# Substitutions in an antibody against a bacterial GH39 protein

The target is a bacterial protein of CAZy family GH39, possibly a single domain of it.

Target sequence: MAAHVYLSPYYFSKLFKKYQGIGFNAWVNHQRMVSAKELLCHSDWSIASIARNLGFSQTSYFCKVFRQAYQVTPQAYRQQINARSQTEPF

Starting antibody Fv, numbered sequentially along each chain: VH: EVQLEESGPELVRPGTSVKISCKASGYTFTFNTIGWVKQRPGHGFEWIGDISPQDGFTTNNEKFRGKAILTADTSSSTAYMQLSSLTSEDSAVYFCARGNKELLGYDYWGQGTSVTVSS VL: DIVLTQAAFSNPVTLGASASISCRSSKSLLDSDGITYLYWYLQKPGQSPQLLIYQASNRASGAPDRFSGSGSGTDFTLRISRVEAEDVGVYYCAQNLELPVTFGGGTKLEIK

Backbone model:
């Protein structure tokens, strides 16, 4: 995003926050969490593979960010989804 | 100062619905989850679910699936819980509570909303 | 579901004495991240719950330093040194390791 308009990272972050209402890093993490929910729901990827795919260098940090966002671990969320699928077939 | 203010007491008839509000102030509403908890004498606390106001994501106790629907309105910094098909078992005090990002427990609680379902 | 078990009443305690409240979990609350997801809440008469202890042993902001939590795995203790009149209420343990989030039945602290 910043490279498209040749802005400094600092000025881009300020401009982004002005027009989006949140900081760029917070926005990126939100998009990653949306994708994480999809992968937890619709794939059998390990938690580590999901974290790597979403750009987290450490699985533990991915789990922390997910828990901070939703108050539930990725594994606990997946377990709830899997239990729902077995009791509510398509 | 973080505050969660719940709507006032409700006296309702069986088979109807009620919607409880939880207005947040003193922090950025979209940064934390709001949880909902039921308290009845003799039954302790029962967790109903959590909602993330930022994206509307919910986690729910399966025991309350179809009973409780959690929503949030970011423009008013207010979370809502709608209880449907009310019975006497739904008579309780309902609390909203803020999920803390670092501690991962509930650090601030509303004052509680008493719901009484009259037969 | 994870069941948390507490006795309904503590032994009555005199002001200034120590009290202990126990919580037993049906399953270990220690996660692979090294954190134990056990929380203590106090509900004073006529009031909302307040967080006292998070993650088994850490005191929440605003909790007096006379409160301490200990325990491992499945057995947990909340200790109150120098009990004061304002400590009267019901103490609940809770876990958020697994869904659904669950609470113990509560232990009422009594002062004699």
């Amino acid at each position: 995003m910043a490279a498209h308009v040749y802005l400094s990272p600092y000025y881009f972050s300020k401009l982004f926050k002005k027009y989006q209402g949140i900081g760029f890093n917070a926005w990126v993490n939100h998009q990653r969490m949306v994708s994480a929910k999809e992968l937890l729901c619709h794939s059998d990827w390990s938690i580590a593979s999901i974290a790597r795919n979403l750009g987290f260098s450490q699985t533990s940090y991915f789990c922390k960010v997910f828990r901070q966002a939703y108050q539930v671990t990725p594994q606990a969320y997946r377990q709830q989804i899997n239990a729902r699928s077995q009791t509510e077939p398509f | 100062e973080v505050q969660l203010e719940e709507s006032g007491p409700e006296l309702v008839r069986p088979g109807t619905s009620v919607k409880i509000s939880c207005k947040a102030s003193g922090y950025t509403f979209t940064f934390n989850t709001i949880g909902w908890v039921k308290q009845r004498p003799g039954h302790g606390f029962e967790w109903i679910g959590d909602i993330s106001p930022q994206d509307g994501f919910t986690t729910n106790n399966e025991k309350f699936r179809g009973k409780a629907i959690l929503t949030a309105d970011t423009s008013s910094s207010t979370a809502y819980m709608q209880l449907s098909s009310l019975t006497s078992e739904d008579s309780a005090v309902y609390f909203c509570a803020r999920g803390n990002k670092e501690l991962l427990g509930y650090d601030y609680w509303g004052q509680g909303t008493s719901v009484t379902v009259s037969s | 579901d994870i069941v948390l078990t507490q006795a309904a009443f503590s032994n009555p305690v005199t002001l200034g004495a120590s009290a202990s409240i126990s919580c037993r979990s049906s399953k270990s609350l220690l996660d692979s991240d090294g954190i134990t997801y056990l929380y203590w809440y106090l509900q004073k008469p006529g009031q909302s719950p307040q967080l006292l202890i998070y993650q088994a042993s850490n005191r929440a902001s605003g909790a007096p330093d006379r409160f301490s939590g200990s325990g491992s795995g499945t057995d947990f203790t909340l200790r109150i040194s120098r009990v004061e009149a304002e400590d009267v209420g019901v103490y609940y343990c809770a876990q958020n390791l697994e869904l659904p989030v669950t609470f113990g039945g509560g232990t009422k602290l009594e002062i004699k």

All structures and binding effects described here are computed predictions rather than measurements.

## 1. Heavy-chain Gln54 and Leu104

With tyrosine in place of heavy-chain Gln54 and isoleucine in place of heavy-chain Leu104, the target is predicted to be engaged better than by the starting design. In CDR-H2, Tyr54 keeps glutamine's contact with target His30 and adds a hydrogen bond to target Gln31. In CDR-H3, leucine rests against target Arg67, whereas Ile104 also reaches Gln68 and Gln71. Heavy-chain Gly105 gains a backbone hydrogen bond to target Gln71. Either substitution could be responsible, and both are carried forward.

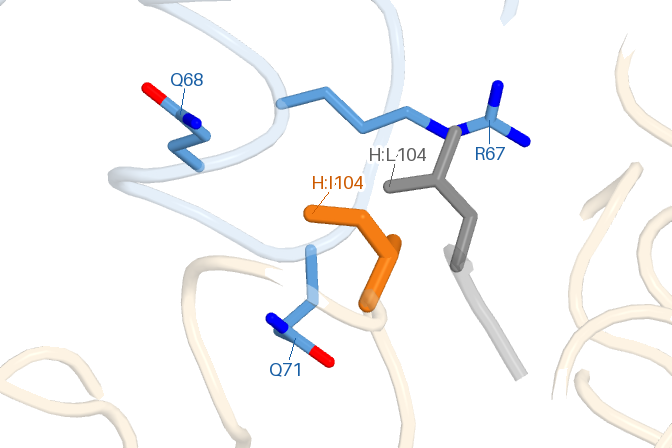
Isoleucine (orange) in place of heavy-chain Leu104 (gray), with target Arg67, Gln68 and Gln71 in blue. In every panel, a dashed line is a polar contact in that particular model; some don't hold up in repeat predictions, and the text doesn't count them.

## 2. Light-chain Leu99

The takeaway for phenylalanine in place of light-chain Leu99 is that predicted binding deteriorates. This CDR-L3 leucine lies against target Val72, and the ring adds Ala76 and Gln80, but heavy-chain Ile104 loses target Gln71. The extra bulk may shift the antibody unfavorably, although the contacts do not settle this. Leucine stays.

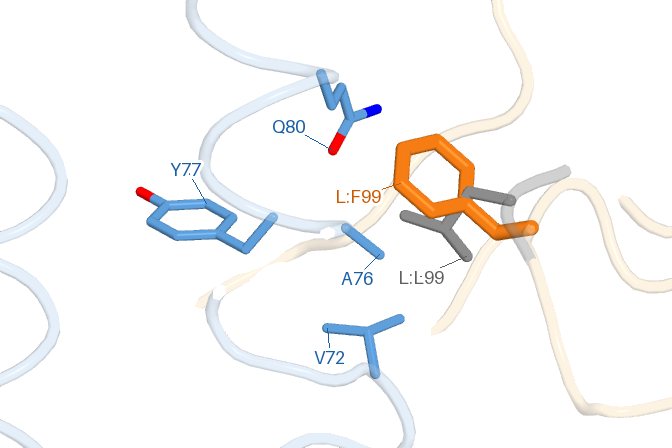
Phenylalanine in place of light-chain Leu99, with target Val72, Ala76, Tyr77 and Gln80.

## 3. Heavy-chain Tyr54

Arginine in place of heavy-chain Tyr54 leaves the antibody an about equally good binder in the model. It still lies against target His30 but makes no hydrogen bond to Gln31. That bond therefore seems dispensable, perhaps because a long side chain covering the histidine is enough. Tyrosine is retained.

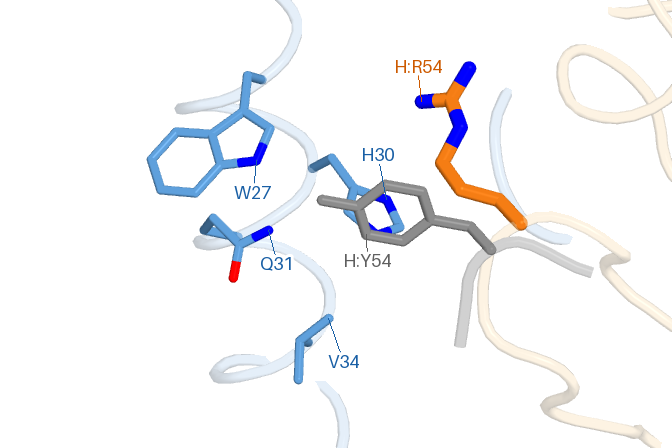
Arginine in place of heavy-chain Tyr54, with target Trp27, His30, Gln31 and Val34.

## 4. Heavy-chain Asp55 and light-chain Leu99

A variant with tryptophan in place of heavy-chain Asp55 and valine in place of light-chain Leu99 is predicted to bind far worse than the best design so far. No reliable bound structure emerges. Asp55, in CDR-H2, forms a salt bridge with target Lys37 and a hydrogen bond with Tyr70, and a bulky, neutral indole cannot imitate its carboxylate. Valine also shortens the side chain facing target Val72. The two effects cannot be separated, and neither substitution is kept.

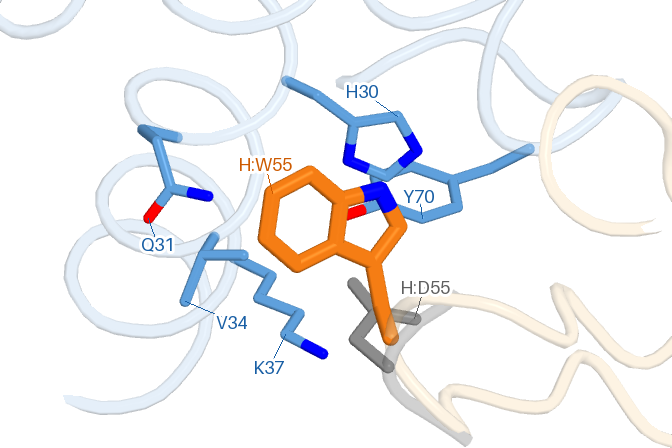
Tryptophan in place of heavy-chain Asp55, overlaid on the earlier design's pose, with target His30, Val34, Lys37 and Tyr70.

## 5. Heavy-chain Asp55, Phe57 and Thr59

Here the heavy chain has asparagine in place of Asp55, leucine in place of Phe57 and serine in place of Thr59, and computed binding deteriorates sharply. The model cannot place this variant with confidence. Asparagine removes the charge that pairs with target Lys37, and leucine removes a ring lying against target Lys37, Tyr70 and Tyr77. Thr59 only grazes target Val72 and Tyr77. The lost charge is a plausible but unproven cause, and all three are discarded.

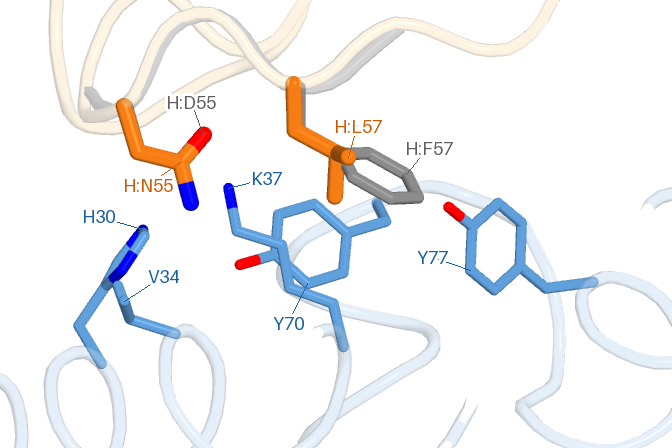
Leucine in place of heavy-chain Phe57 and asparagine in place of Asp55, overlaid on the earlier pose, with target Lys37, Tyr70 and Tyr77.

## 6. Heavy-chain Tyr54 and Ile104

Carrying leucine in place of heavy-chain Tyr54 and glycine in place of heavy-chain Ile104, the antibody is expected to underperform the best design so far. Its binding position is uncertain. Leucine is shorter than tyrosine and has no polar tip for target Gln31, while glycine leaves no side chain to cover target Arg67, Gln68 and Gln71. Either loss could matter, and the pair is dropped.

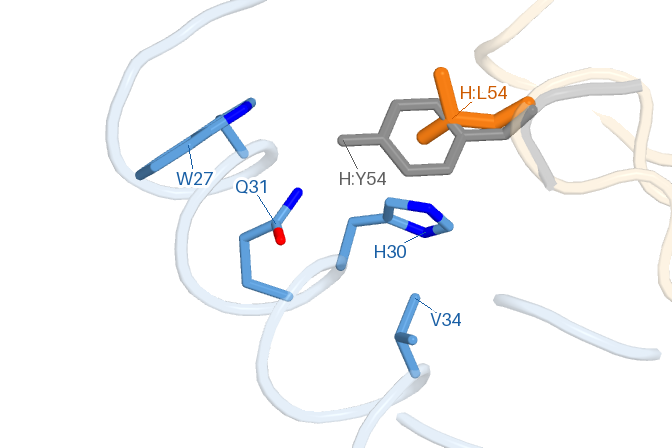
Leucine in place of heavy-chain Tyr54, with target Trp27, His30, Gln31 and Val34.

## 7. Heavy-chain Gly99

With leucine in place of heavy-chain Gly99, the target is predicted to be engaged far worse, and no dependable complex results. This CDR-H3 glycine merely brushes target Gln71, but its neighbor Asn100 hydrogen-bonds to that residue through a backbone contact. A side chain here may crowd the site or distort the loop, since glycine allows backbone angles that leucine does not. Glycine stays.

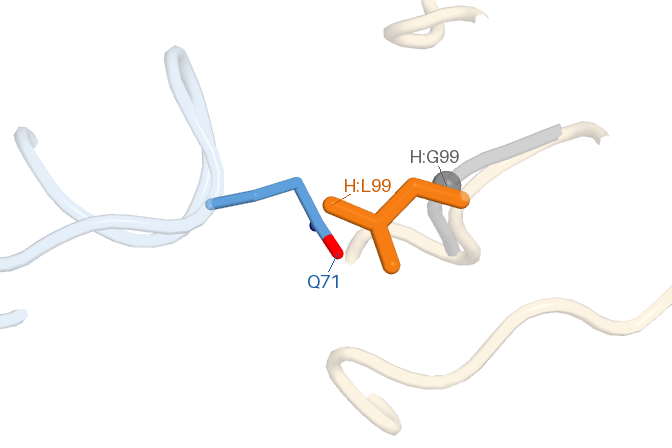
Leucine in place of heavy-chain Gly99, overlaid on the earlier pose, with target Gln71.

## 8. Heavy-chain Phe57

For methionine in place of heavy-chain Phe57, the takeaway is that predicted binding improves. Both side chains sit against target Lys37, Tyr70 and Tyr77. Nearby, heavy-chain Tyr54 gains target Val34 and heavy-chain Thr59 settles against target Val72, though heavy-chain Ile104 loses target Gln71. Flexible methionine may fit between the target's tyrosines more easily than a rigid ring, letting CDR-H2 seat more closely. Met57 is carried forward.

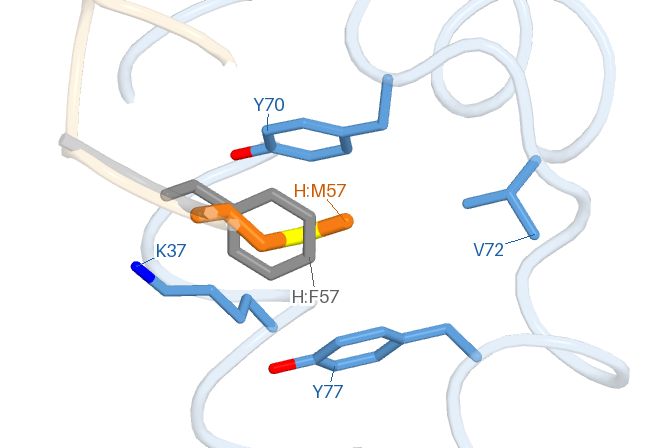
Methionine in place of heavy-chain Phe57, with target Lys37, Tyr70, Val72 and Tyr77.

## 9. Heavy-chain Asp55

Tyrosine in place of heavy-chain Asp55 leaves the antibody a much weaker predicted binder, with no trustworthy docked position. The aspartate nestles against target Val34 and Tyr70, pairing with Lys37 and hydrogen-bonding to Tyr70. This single substitution shows the position to be sensitive on its own. Tyrosine, tryptophan and asparagine all lack the negative charge, which suggests that the salt bridge matters. Aspartate stays.

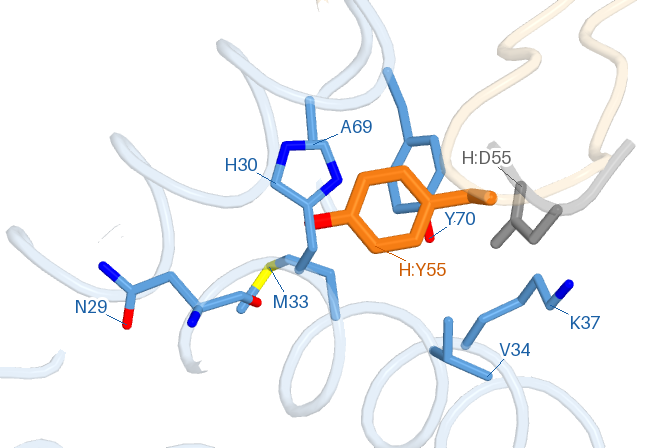
Tyrosine in place of heavy-chain Asp55, overlaid on the earlier pose, with target His30, Val34, Lys37 and Tyr70.

## 10. Heavy-chain Thr59 and light-chain Leu99

A variant with tryptophan in place of heavy-chain Thr59 and threonine in place of light-chain Leu99 comes out far worse in predicted binding. Its placement on the target is unresolved. Both original residues touch target Val72. Tryptophan may overfill that shared space, while threonine offers less nonpolar surface than leucine. Neither can be singled out, and neither is kept.

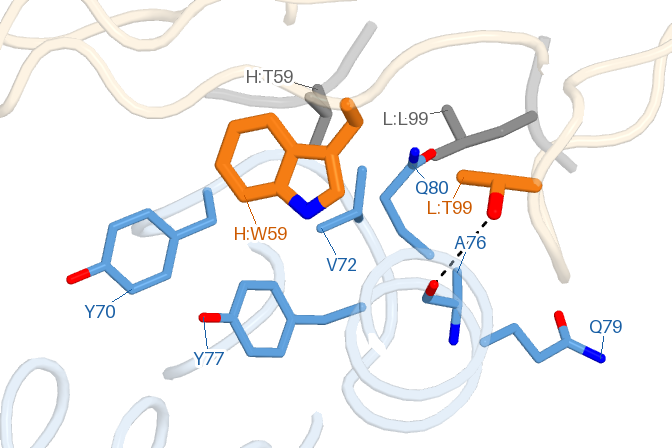
Tryptophan in place of heavy-chain Thr59 and threonine in place of light-chain Leu99, with target Val72, Ala76, Tyr77 and Gln80.

## 11. Heavy-chain Tyr54, Met57 and Lys101

With serine in place of Tyr54, tyrosine in place of Met57 and asparagine in place of Lys101, all in the heavy chain, modelled binding deteriorates greatly. No convincing complex is found. Serine is probably too short to cover target His30, Gln31 and Val34, and tyrosine returns a rigid ring to the site beside target Tyr70 and Tyr77. Asparagine may not span lysine's contact with target Gln68 and hydrogen bond to His30. The cause is not isolated, and all three are dropped.

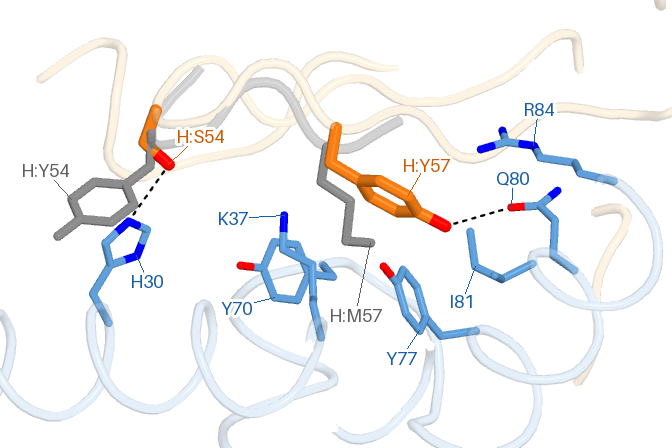
Tyrosine in place of heavy-chain Met57 and serine in place of Tyr54, with target His30, Lys37, Tyr70 and Tyr77.

## 12. Heavy-chain Ile104

The antibody carrying glutamine in place of heavy-chain Ile104 is predicted to underperform the best design so far. Glutamine keeps target Arg67 but lets go of Gln68. Heavy-chain Glu102 gains a hydrogen bond to target Gln68, while heavy-chain Lys101 and Gly105 lose theirs to target His30 and Gln71. A branched, nonpolar residue seems better able to cover the carbon stems of these polar target side chains and steady the loop. Isoleucine stays.

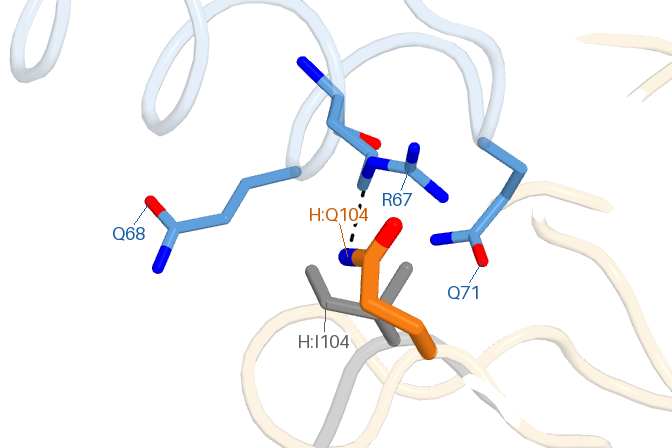
Glutamine in place of heavy-chain Ile104, with target Arg67, Gln68 and Gln71.

## 13. Heavy-chain Tyr106

With lysine in place of heavy-chain Tyr106, the target is predicted to be engaged better. Neither residue at this CDR-H3 position touches the target consistently, so the contacts do not explain the gain. An indirect effect on loop shape is possible. Lys106 is carried forward.

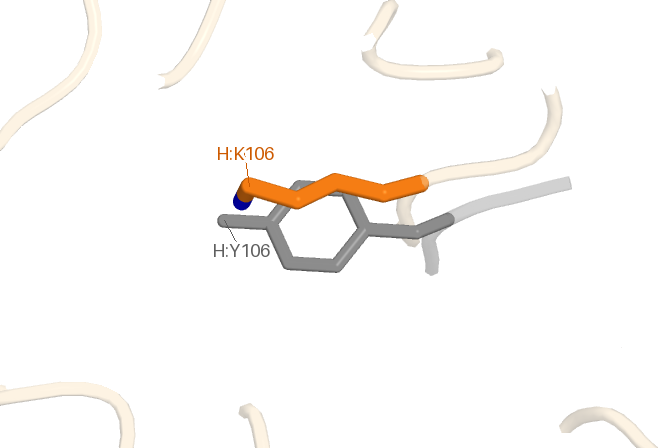
Lysine in place of heavy-chain Tyr106, with no target residue near enough to draw.

## 14. Heavy-chain Asn100 and Ile104, light-chain Tyr37

The takeaway for glutamine in place of heavy-chain Asn100, leucine in place of heavy-chain Ile104 and tryptophan in place of light-chain Tyr37 is that predicted binding falls steeply. The bound arrangement is uncertain. Asn100 makes a backbone hydrogen bond with target Gln71, Ile104 covers target Arg67 and Gln68, and Tyr37 both lies against Arg67 and hydrogen-bonds to it. The starting design accommodates Leu104, so the two enlarged side chains are likelier causes. None is kept.

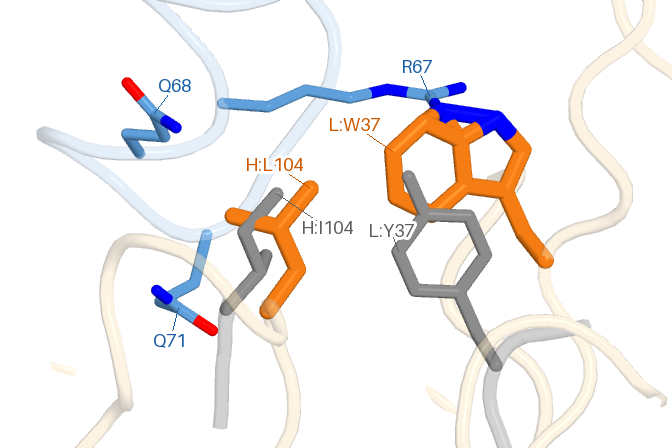
Leucine in place of heavy-chain Ile104 and tryptophan in place of light-chain Tyr37, with target Arg67, Gln68 and Gln71.

## 15. Heavy-chain Ser52 and light-chain Asp33

Asparagine in place of heavy-chain Ser52, together with glutamate in place of light-chain Asp33, leaves a far weaker predicted binder that cannot be reliably positioned. Ser52, in CDR-H2, sits against target Tyr70, and Asp33, in CDR-L1, forms a salt bridge with target Arg67. Both substitutions add length, which could crowd the tyrosine or misalign the charge pair. Both are discarded.

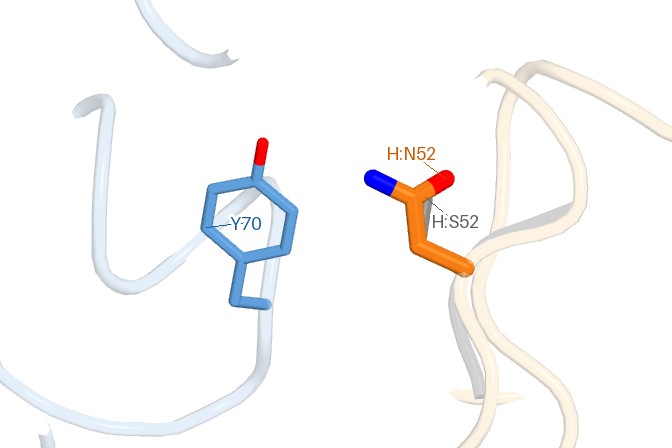
Asparagine in place of heavy-chain Ser52, overlaid on the earlier pose, with target Tyr70.

## 16. Heavy-chain Thr30 and Thr58, light-chain Glu98

A variant with isoleucine in place of each of heavy-chain Thr30 and Thr58, and aspartate in place of light-chain Glu98, is predicted to bind better than the best design so far. In CDR-H1, Thr30 only skims target His30, whereas Ile30 lies against the aromatic target residues Tyr19 and Trp27. Heavy-chain Phe31 gains target Ala26, though heavy-chain Lys101 loses its hydrogen bond to target His30. Heavy-chain position 58 grazes target Tyr77 either way, and light-chain position 98 makes no lasting contact. The new hydrophobic packing is a plausible explanation, but it is not tested alone. All three are kept.

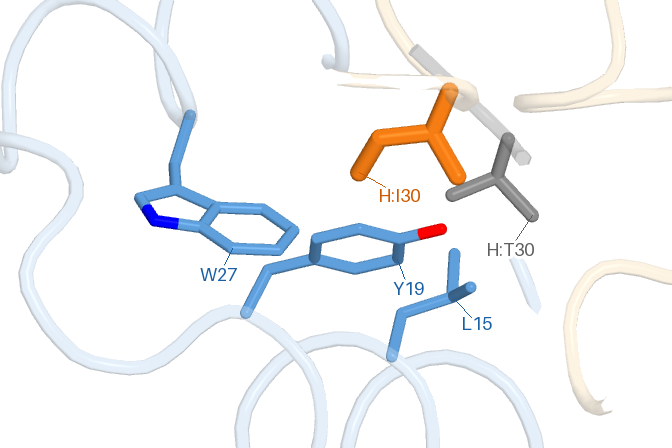
Isoleucine in place of heavy-chain Thr30, with target Leu15, Tyr19 and Trp27.

## The resulting design

Variant 16 is the best overall, carrying heavy-chain Ile30, Tyr54, Met57, Ile58, Ile104 and Lys106 and light-chain Asp98. It is predicted to bind far better than the starting design, with moderate confidence in the modelled interface.

Final sequence: VH: EVQLEESGPELVRPGTSVKISCKASGYTFIFNTIGWVKQRPGHGFEWIGDISPYDGMITNNEKFRGKAILTADTSSSTAYMQLSSLTSEDSAVYFCARGNKELIGKDYWGQGTSVTVSS VL: DIVLTQAAFSNPVTLGASASISCRSSKSLLDSDGITYLYWYLQKPGQSPQLLIYQASNRASGAPDRFSGSGSGTDFTLRISRVEAEDVGVYYCAQNLDLPVTFGGGTKLEIK

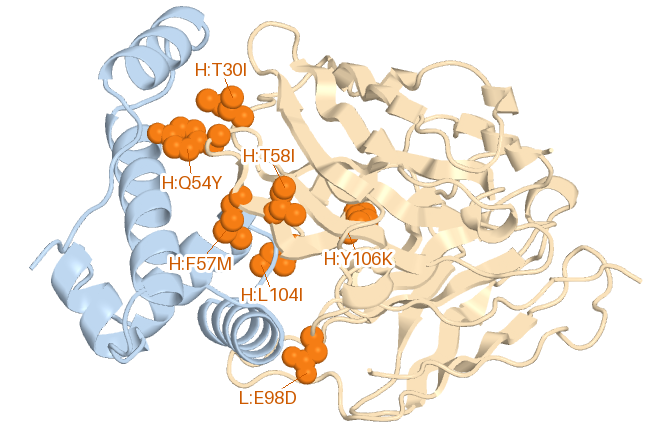
The final complex, with the target pale blue, the antibody pale orange and side chains that differ from the start as orange spheres.

## What this target wants

The predictions favor short acidic side chains facing the target's positive charges: heavy-chain Asp55 at Lys37, and light-chain Asp31 and Asp33, supported by Tyr37, at Arg67. Heavy-chain Glu62 also pairs with target Arg84, though it is never varied.

Around these anchors, they favor well-fitted packing. The heavy chain does best with flexible methionine at 57 against target Tyr70 and Tyr77, a long tyrosine or arginine at 54 over target His30, and isoleucine at 104 against target Arg67 and Gln68. Heavy-chain Ile30 appears to suit target Tyr19 and Trp27, as light-chain Leu99 does target Val72.

They disfavor losing the carboxylate at heavy-chain 55, a polar side chain at heavy-chain 104, and extra bulk at heavy-chain Gly99 or light-chain Leu99. Enlarging heavy-chain Ser52, Thr59 or Asn100, or light-chain Asp33 or Tyr37, also looks risky, although that evidence comes only from combined substitutions.